The target is a tail fiber protein, or possibly one domain of it, and the binder is a 70-residue minibinder. Every structure, ranking and statement about binding here is computed; nothing has been measured.

Target: MAKYLDLTGLKYFITKRIGKTDISKIGDGTCTGAISALNQSLGNKDWKQKTSTTTRKDWYRLSGDYIEEIGFISFNSIDISVGLGYTYYNKGQPYGLVLANKFSEIYTVQIQPMCNSTIMTSTIATIDVAKGVAKYWLGAATTGKFNLTIMYHVFGKK

Starting design: LEFTAEAEIPKNGGPALVVLRKADGDLALLANLDPGQTVTDRVEYDGDTYEVEIERPTKNTVVVRVRKLN

Computed backbone of the complex, before any changes:
């Protein structure tokens, strides 16, 4: 014979196994809808990749209207040749960092050269938000051709 | 037409900025090249693997080569 869940049994189950915390503003307000919405929200905040190749890896995450993008890009034979006081920098035009994500606003760009053979510096020259390009100069205490990795961090609005 | 390329070649010397993009708009390869430099990488698109090469053989020339590896 089948047994039925009465109102007392249902009230006990809700109180003791589910709870009475108000979830009406999470997802559709049902338990499974709220869990699904929270799970999707957690996935949206995880780091994701657009590029993962030998020369470039990047990661990004979203938080509300904001984008955070980080990465590293390898370059060979960067030419440092032009003197300015006690330092040298690359000739002609700055190098370009092209972002993997589209930003509507960029609040900060940080670029750190990693080089095993000399101390290097970077200086942000310009940021073109519409093209997603940050231009930067590379400097060193000596002239030469250097292999390096640019490590970068960008924060802005999607 | 799996990829598109744009290049910014400076008039006053310095590195050329070359951007290769997949058809969906995502970045395939970024290069900052002085004359005589080349960058090569492998990229995935639509289930296929491609060898991509960007070369700047002269001051005013950039060459992009794409080869499907299957």
């Amino acid at each position: 014979m089948a047994k039925y869940l009465d109102l007392t049994g249902l009230k006990y189950f809700i109180t003791k196994r589910i709870g009475k915390t108000d979830i009406s503003k999470i997802g559709d307000g049902t338990c499974t809808g709220a869990i699904s919405a929270l799970n999707q929200s957690l996935g949206n905040k995880d780091w994701k990749q657009k590029t993962s190749t030998t020369t470039r890896k990047d990661w990004y995450r979203l938080s509300g209207d904001y984008i955070e993008e980080i990465g590293f890009i390898s370059f060979n034979s960067i030419d440092i040749s032009v003197g300015l006081g006690y330092t040298y920098y690359n000739k002609g035009q700055p190098y370009g960092l092209v972002l993997a994500n589209k930003f509507s606003e960029i609040y900060t760009v940080q670029i750190q050269p990693m080089c095993n053979s000399t101390i290097m510096t970077s200086t942000i020259a310009t940021i073109d938000v519409a093209k997603g390009v940050a231009k930067y100069w590379l400097g060193a205490a000596t002239t030469g051709k250097f292999n390096l990795t640019i490590m970068y961090h960008v924060f802005g609005k999607k | 037409l799996e990829f598109t390329a744009e290049a910014e070649i400076p008039k006053n010397g310095g590195p050329a900025l070359v951007v290769l993009r997949k058809a969906d708009g995502d970045l395939a390869l970024l290069a900052n090249l002085d004359p005589g430099q080349t960058v090569t990488d492998r990229v995935e698109y639509d289930g296929d693997t491609y060898e991509v090469e960007i070369e700047r053989p002269t001051k005013n020339t950039v060459v992009v080569r794409v080869r499907k590896l299957n």

How does the starting design sit? Its four strands and their loops lie against the target strand running through Gly96 and Val98, and against neighbouring stretches. In the middle, binder Leu17, Val19 and Leu30 rest against target Val98, while the side chain of binder Asn32 hydrogen-bonds to the backbone of Gly96. Binder Pro15 covers target Tyr95, and Pro10 covers Gln93. Charge pairs lie further out: binder Glu8 with target Lys135, and Asp26 with Lys50. Leu27 leans on target Arg56. On strand 4, binder Gln37 hydrogen-bonds to the backbone of Ser77, and Asp41 holds the threonines at 53 to 55. One awkward spot is binder Asp34, whose negative charge lies near target Asp79.

### D41E on strand 4

Problem: Asp41 becomes Glu, which keeps the negative charge and adds length. Does the complex notice?

Solution: It does; the mutant ranks lower than the starting design, which remains the running best. Asp41 hydrogen-bonds to the side chains of target Thr53 and Thr55 and to the backbone of Thr54 and Thr55. Glu41 keeps all of this and adds a bond to Thr53's neighbour, Thr54. The contacts therefore don't explain the drop.

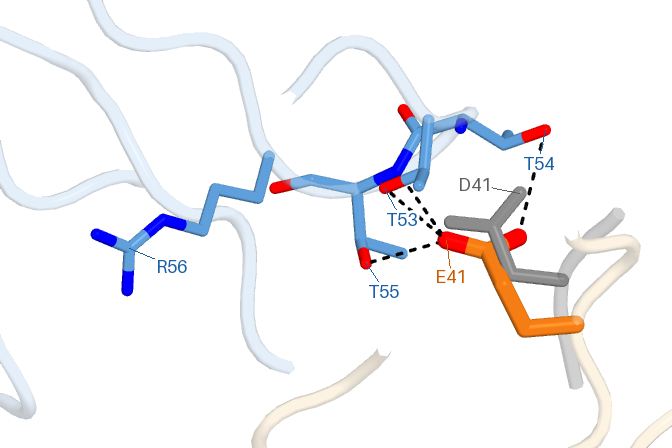
D41E, with the old side chain in gray, the new one in orange, and target residues Thr53, Thr54, Thr55 and Arg56 in blue. In every panel, a dashed line is a polar contact in that particular model; some don't hold up in repeat predictions, and the text doesn't count them.

### L17M on strand 2

Problem: Leu17, in the central greasy patch, becomes Met, which is longer and more flexible but still nonpolar. What changes?

Solution: Very little, as the mutant ranks level with the running best, which stays in place. Leu17 rests on target Gly96 and Val98; Met17 keeps both and also reaches Val133 and Lys135. Probably one nonpolar side chain simply does the work of another here.

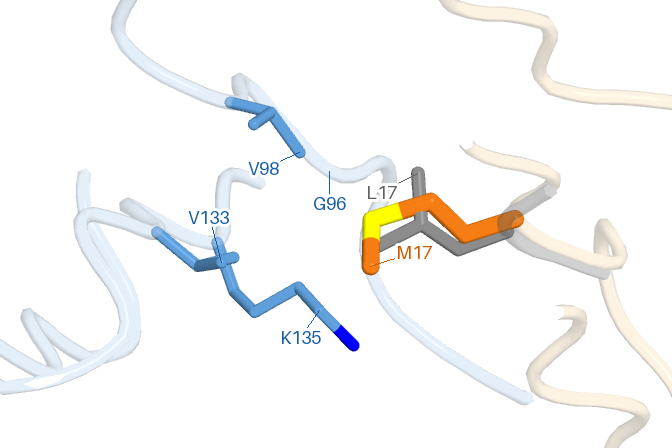
L17M beside target residues Gly96, Val98, Val133 and Lys135.

### Q37P on strand 4

Problem: Gln37 becomes Pro, replacing a polar side chain with one that cannot hydrogen-bond. What is the cost?

Solution: The substitution is predicted to destabilize the complex, so the starting design is kept. Gln37's side chain hydrogen-bonds to the backbone of target Ser77, whereas Pro37 only sits against that serine. Losing the hydrogen bond is a likely reason.

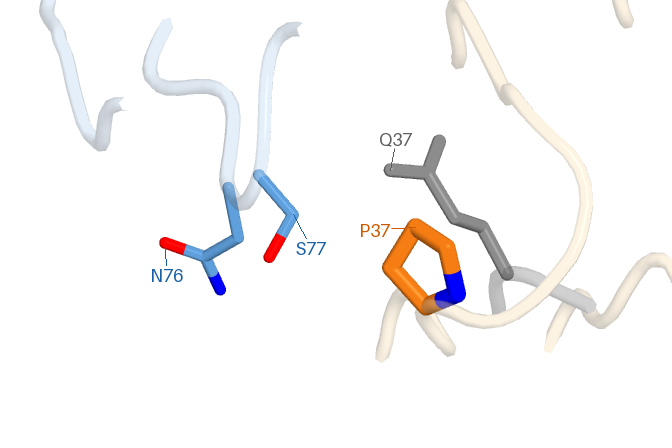
Q37P near target residues Asn76 and Ser77.

### E8Y on strand 1

Problem: Glu8 becomes Tyr, trading a negative charge for a large aromatic ring. Is that a good exchange?

Solution: Not by the prediction: this mutant ranks lower, and the running best is unchanged. Glu8 forms a salt bridge with target Lys135. Tyr8 gives that up and manages only a glancing contact with Gln93, so the ring appears to find little to rest on.

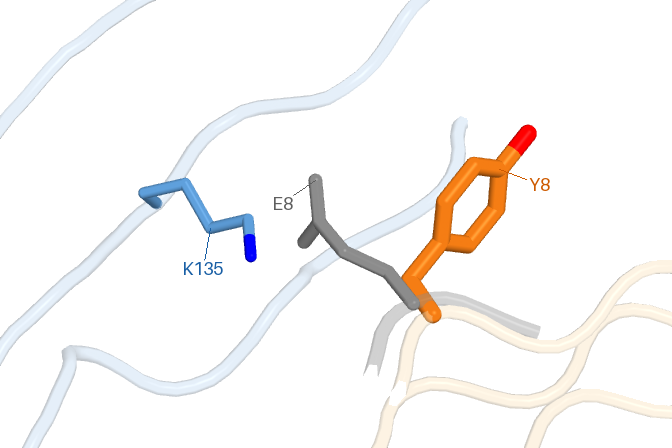
E8Y near target residue Lys135.

### E8K on strand 1

Problem: Now Glu8 becomes Lys, which reverses the charge. What should a positive side chain do here?

Solution: It is predicted to destabilize the complex, and the starting design stays the running best. In place of the salt bridge with target Lys135, Lys8 lies close to Lys131, another positive charge. Repulsion between like charges plausibly contributes.

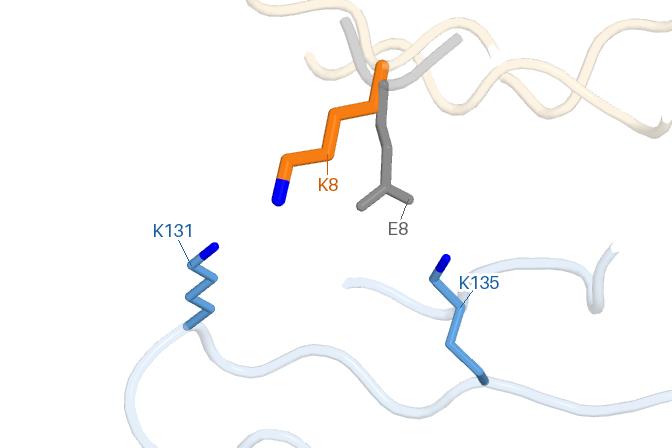
E8K near target residues Lys131 and Lys135.

### L30Q on strand 3

Problem: Leu30 becomes Gln, putting a polar side chain into the central patch beside Val98. Does the patch tolerate it?

Solution: The substitution is predicted to stabilize the complex, and L30Q becomes the running best. Leu30 only rests against target Val98. Gln30 keeps that contact and hydrogen-bonds to the side chain of Arg56 and to the backbone of Gly96 and Val98, while binder Leu27 now also meets Val98. The added hydrogen bonds probably outweigh the lost greasy surface.

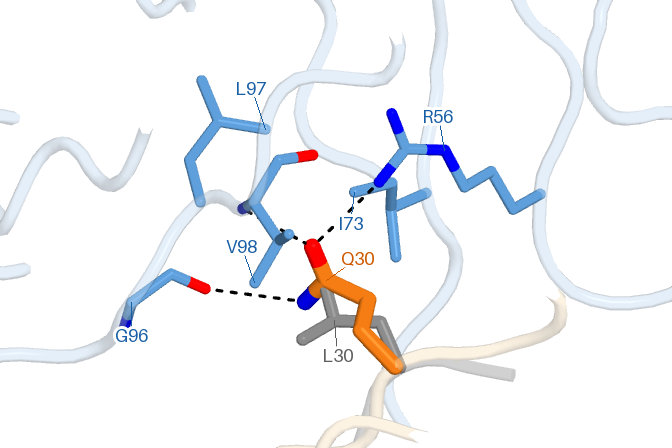
L30Q beside target residues Arg56, Ile73, Gly96, Leu97 and Val98.

### P15K in a loop

Problem: With Gln30 carried forward, loop residue Pro15 becomes Lys, long and positively charged. Can it replace a compact proline?

Solution: It ranks far lower, a large loss, and L30Q remains the running best. Pro15 covers target Gln93 and Tyr95. Lys15 stays on Tyr95, leaves Gln93, and gains Ile78 and a hydrogen bond to the backbone of Asn76. Elsewhere, Gln30 loses its hydrogen bonds to the backbone of Gly96 and Val98, and Leu17 loses Gly96. Disruption of that central strand contact may account for much of the fall.

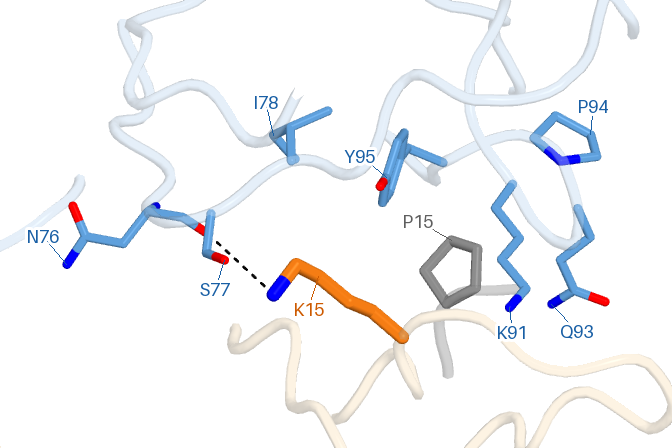
P15K near target residues Asn76, Ser77, Ile78, Lys91, Gln93, Pro94 and Tyr95.

### R42E on strand 4

Problem: Arg42 becomes Glu, a full charge reversal near the target's threonines. Does charge matter here?

Solution: Apparently not, since the mutant ranks level with the running best, which is kept. Both Arg42 and Glu42 merely graze target Thr53, and an uncharged neighbour gives neither sign an obvious advantage.

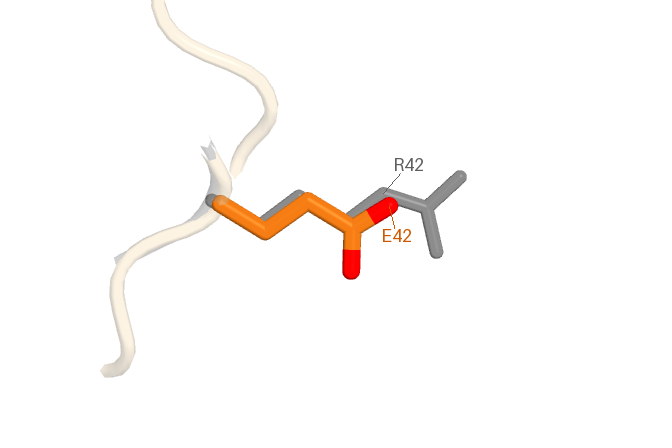
R42E, with no target residue close enough to be drawn.

### Y45N on strand 4

Problem: Tyr45 becomes Asn, much smaller and no longer aromatic. Is the ring needed?

Solution: The prediction shows no meaningful difference, and L30Q stays the running best. Neither Tyr45 nor Asn45 holds a lasting contact with the target, which fits the flat result.

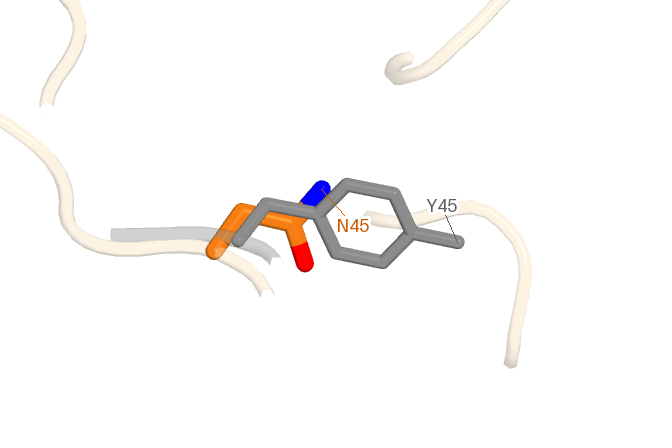
Y45N, with no target residue close enough to be drawn.

### L29T on strand 3

Problem: Leu29, next door to Gln30, becomes Thr, which is smaller and more polar. What does that do?

Solution: The mutant ranks higher, and L30Q/L29T becomes the running best. The direct contacts hardly move: Leu29 and Thr29 both brush target Thr53 and Thr55 lightly. Elsewhere Leu27 gains Ala100, while Gln37 loses a hydrogen bond to the backbone of Asn76 and Asp41 loses its packing against Thr54. These mixed changes don't clearly explain the gain, though a polar side chain may suit a site beside threonines better.

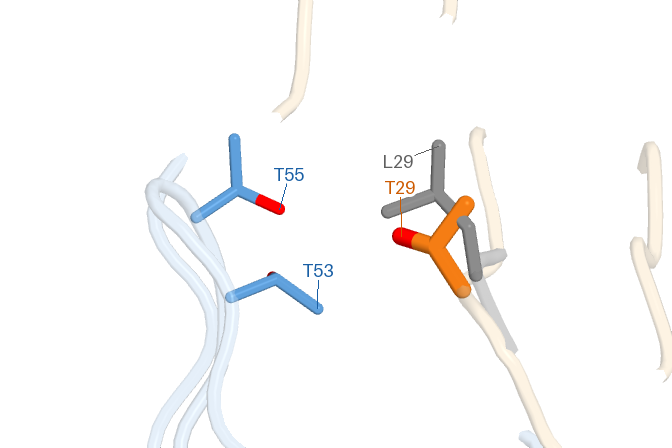
L29T near target residues Thr53 and Thr55.

### R42E again, beside Thr29

Problem: The same charge reversal at position 42 is now made with Thr29 in place. Does the new setting change the answer?

Solution: No, the mutant again ranks level, and L30Q/L29T is retained. In this setting the backbone of residue 42 hydrogen-bonds to target Thr54, with Arg or with Glu. A contact made by the backbone need not depend on the side chain.

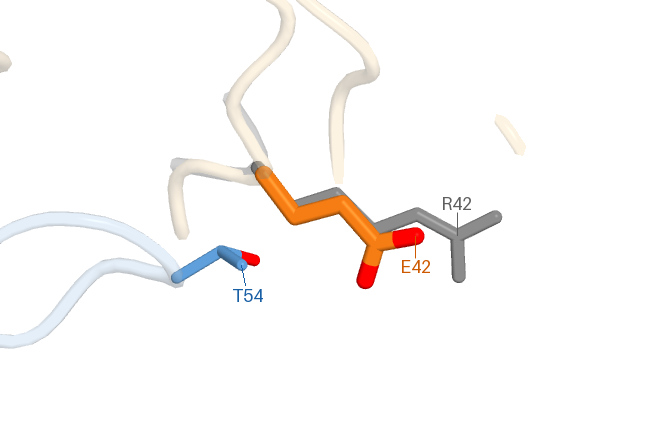
R42E near target residue Thr54.

### N12D in a loop

Problem: Loop residue Asn12 becomes Asp, similar in size but negatively charged. Is there anything for the charge to meet?

Solution: Little, it seems: the ranking is essentially unchanged, and so is the running best. Asn12 has no lasting contact with the target, and Asp12 only skims Gly92 and Gln93, neither of which carries a charge.

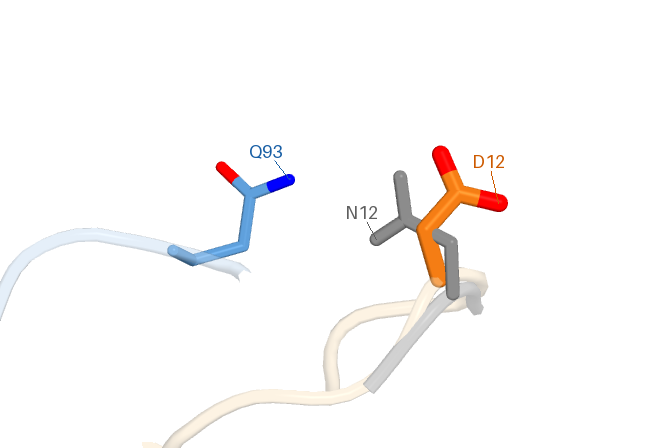
N12D near target residue Gln93.

### D34Y in a loop

Problem: Asp34, the residue near target Asp79, becomes Tyr. This removes a negative charge and adds an aromatic ring. Does it pay?

Solution: The mutant ranks about level, so the running best stands. Asp34 makes only slight contact with Asp79. Tyr34 lies against Asp79, Lys91 and Tyr95 and hydrogen-bonds to Asn90 and to the backbone of Lys91, while binder Asn12 picks up Gly92. The contacts don't explain why so many additions bring no predicted gain.

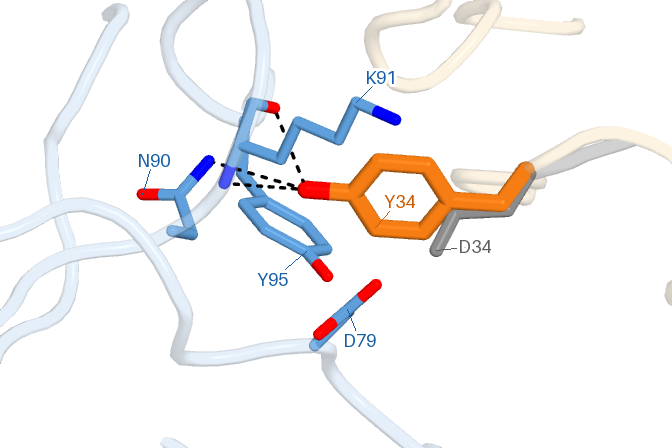
D34Y near target residues Asp79, Asn90, Lys91 and Tyr95.

### N60S in a loop

Problem: Asn60 becomes Ser, a smaller polar residue. Does this loop matter to the interface?

Solution: The substitution leaves the ranking where it was, and the running best is kept. Position 60 has no lasting target contact before or after. Gln37 regains its hydrogen bond to the backbone of Asn76, without visible benefit to the ranking.

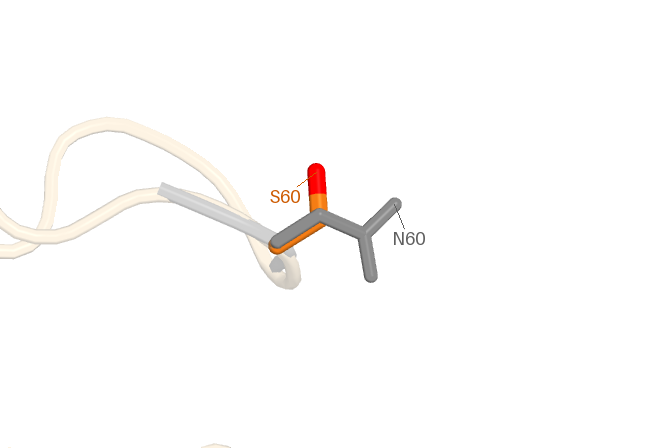
N60S, with no target residue close enough to be drawn.

### N12M in a loop

Problem: Asn12 now becomes Met, long and nonpolar. Can a greasy side chain find a hold where Asp was tried?

Solution: It finds none, and the mutant ranks level with the unchanged running best. Like Asn12, Met12 has no lasting contact with the target.

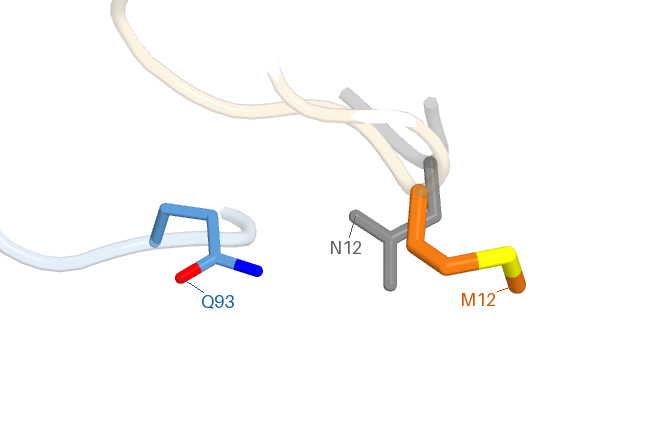
N12M near target residue Gln93.

### Q30R on strand 3

Problem: Gln30 becomes Arg, longer and positively charged. Could a bigger polar side chain do better?

Solution: It is predicted to destabilize the complex, so Gln30 stays in the running best. Gln30 hydrogen-bonds to target Arg56 and to the backbone of Gly96 and Val98, and touches Ile73 and Val98. Arg30 turns to hydrogen bonds with Thr55, loses those to Gly96 and Val98, and brings its positive charge close to Arg56. That charge clash is a plausible reason.

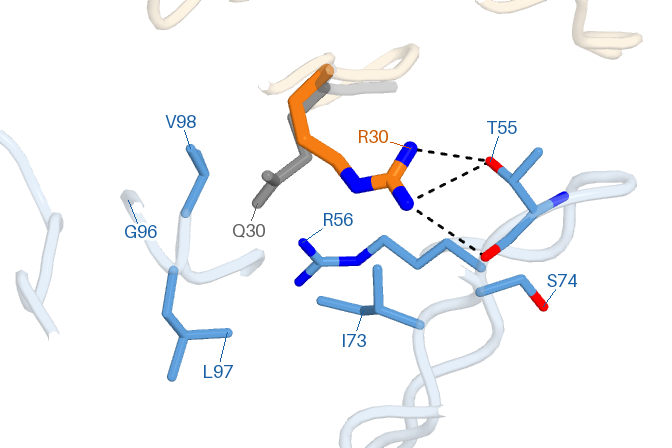
Q30R near target residues Thr55, Arg56, Ile73, Ser74, Gly96, Leu97 and Val98.

### E8Q on strand 1

Problem: Glu8 becomes Gln, nearly the same shape without the charge. How much does the salt bridge matter?

Solution: Less than one might expect, as the mutant ranks level and the running best is unchanged. The salt bridge with target Lys135 gives way to a light touch on the same lysine. Perhaps a neutral polar side chain is tolerated because it brings no repulsion.

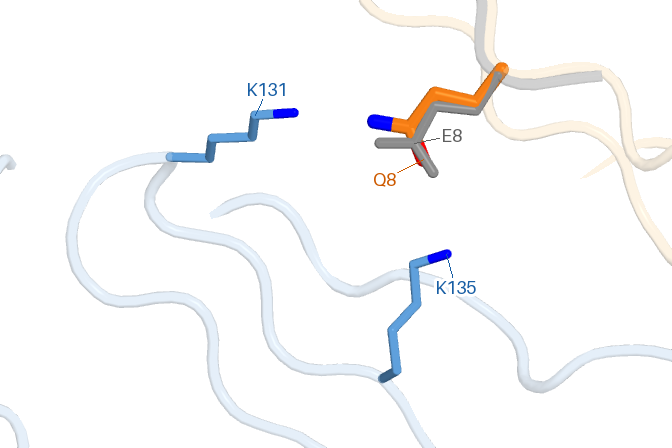
E8Q near target residues Lys131 and Lys135.

### T40Y on strand 4

Problem: Thr40 becomes Tyr, adding a large ring near the threonine stretch. Does it gain a foothold?

Solution: The mutant is predicted to bind about as well as the running best, which is retained. Thr40 and Tyr40 alike only graze target Thr55. Asn12 gains Gly92 and Gln37 gains the backbone of Asn76, but the ranking doesn't move.

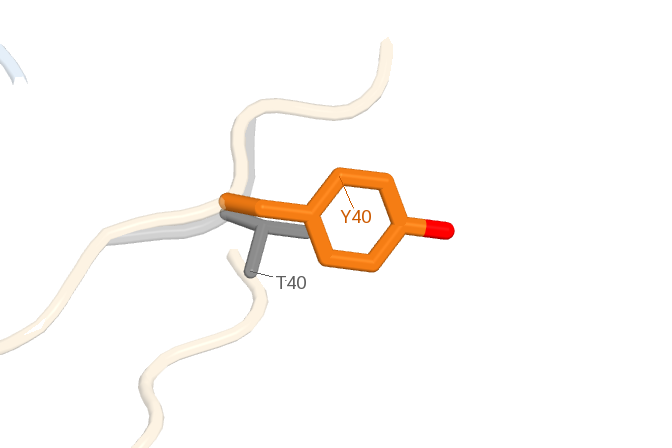
T40Y, with no target residue close enough to be drawn.

### What this target wants from a binder

The overall best is L30Q/L29T, which ranks far higher than the starting design.

Best design: LEFTAEAEIPKNGGPALVVLRKADGDLATQANLDPGQTVTDRVEYDGDTYEVEIERPTKNTVVVRVRKLN

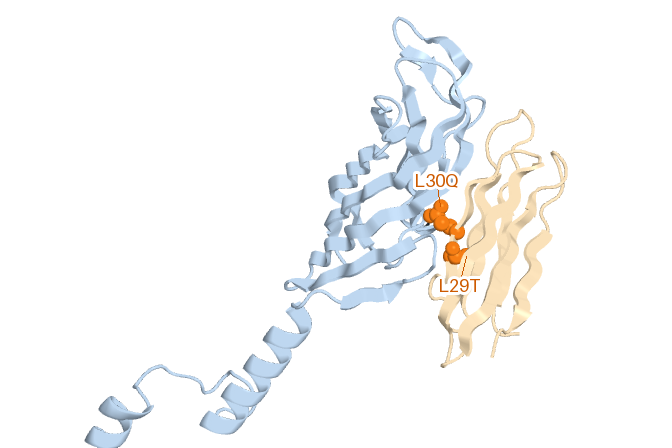
The whole complex, target in pale blue and binder in pale orange, with the side chains that differ from the start as orange spheres.

The predictions favor a binder that meets the target's Gly96 to Val98 strand with both greasy and hydrogen-bonding side chains. Position 17 wants a nonpolar side chain; Leu and Met serve equally. Position 30 wants a neutral polar one: Gln ranks above both Leu and Arg, so a positive charge near target Arg56 is best avoided. At position 29, Thr is favored over Leu, though it was tried only with Gln30 present and its contacts leave the reason open.

Around this core, position 37 favors Gln over Pro, consistent with a hydrogen bond to the backbone of Ser77. Position 41 favors Asp over the longer Glu, for reasons the contacts don't show. Position 15 strongly favors Pro over Lys beside Tyr95. Position 8, near target Lys131 and Lys135, accepts Glu or Gln but not Lys or Tyr; the salt bridge itself looks dispensable.

Positions 12, 34, 40, 42, 45 and 60 tolerate the changes tried, and D34Y warns that extra contacts need not improve the ranking. Asn32, Asp26, Leu27, Val19 and Pro10 also touch the target, but they were never varied, so their importance remains untested.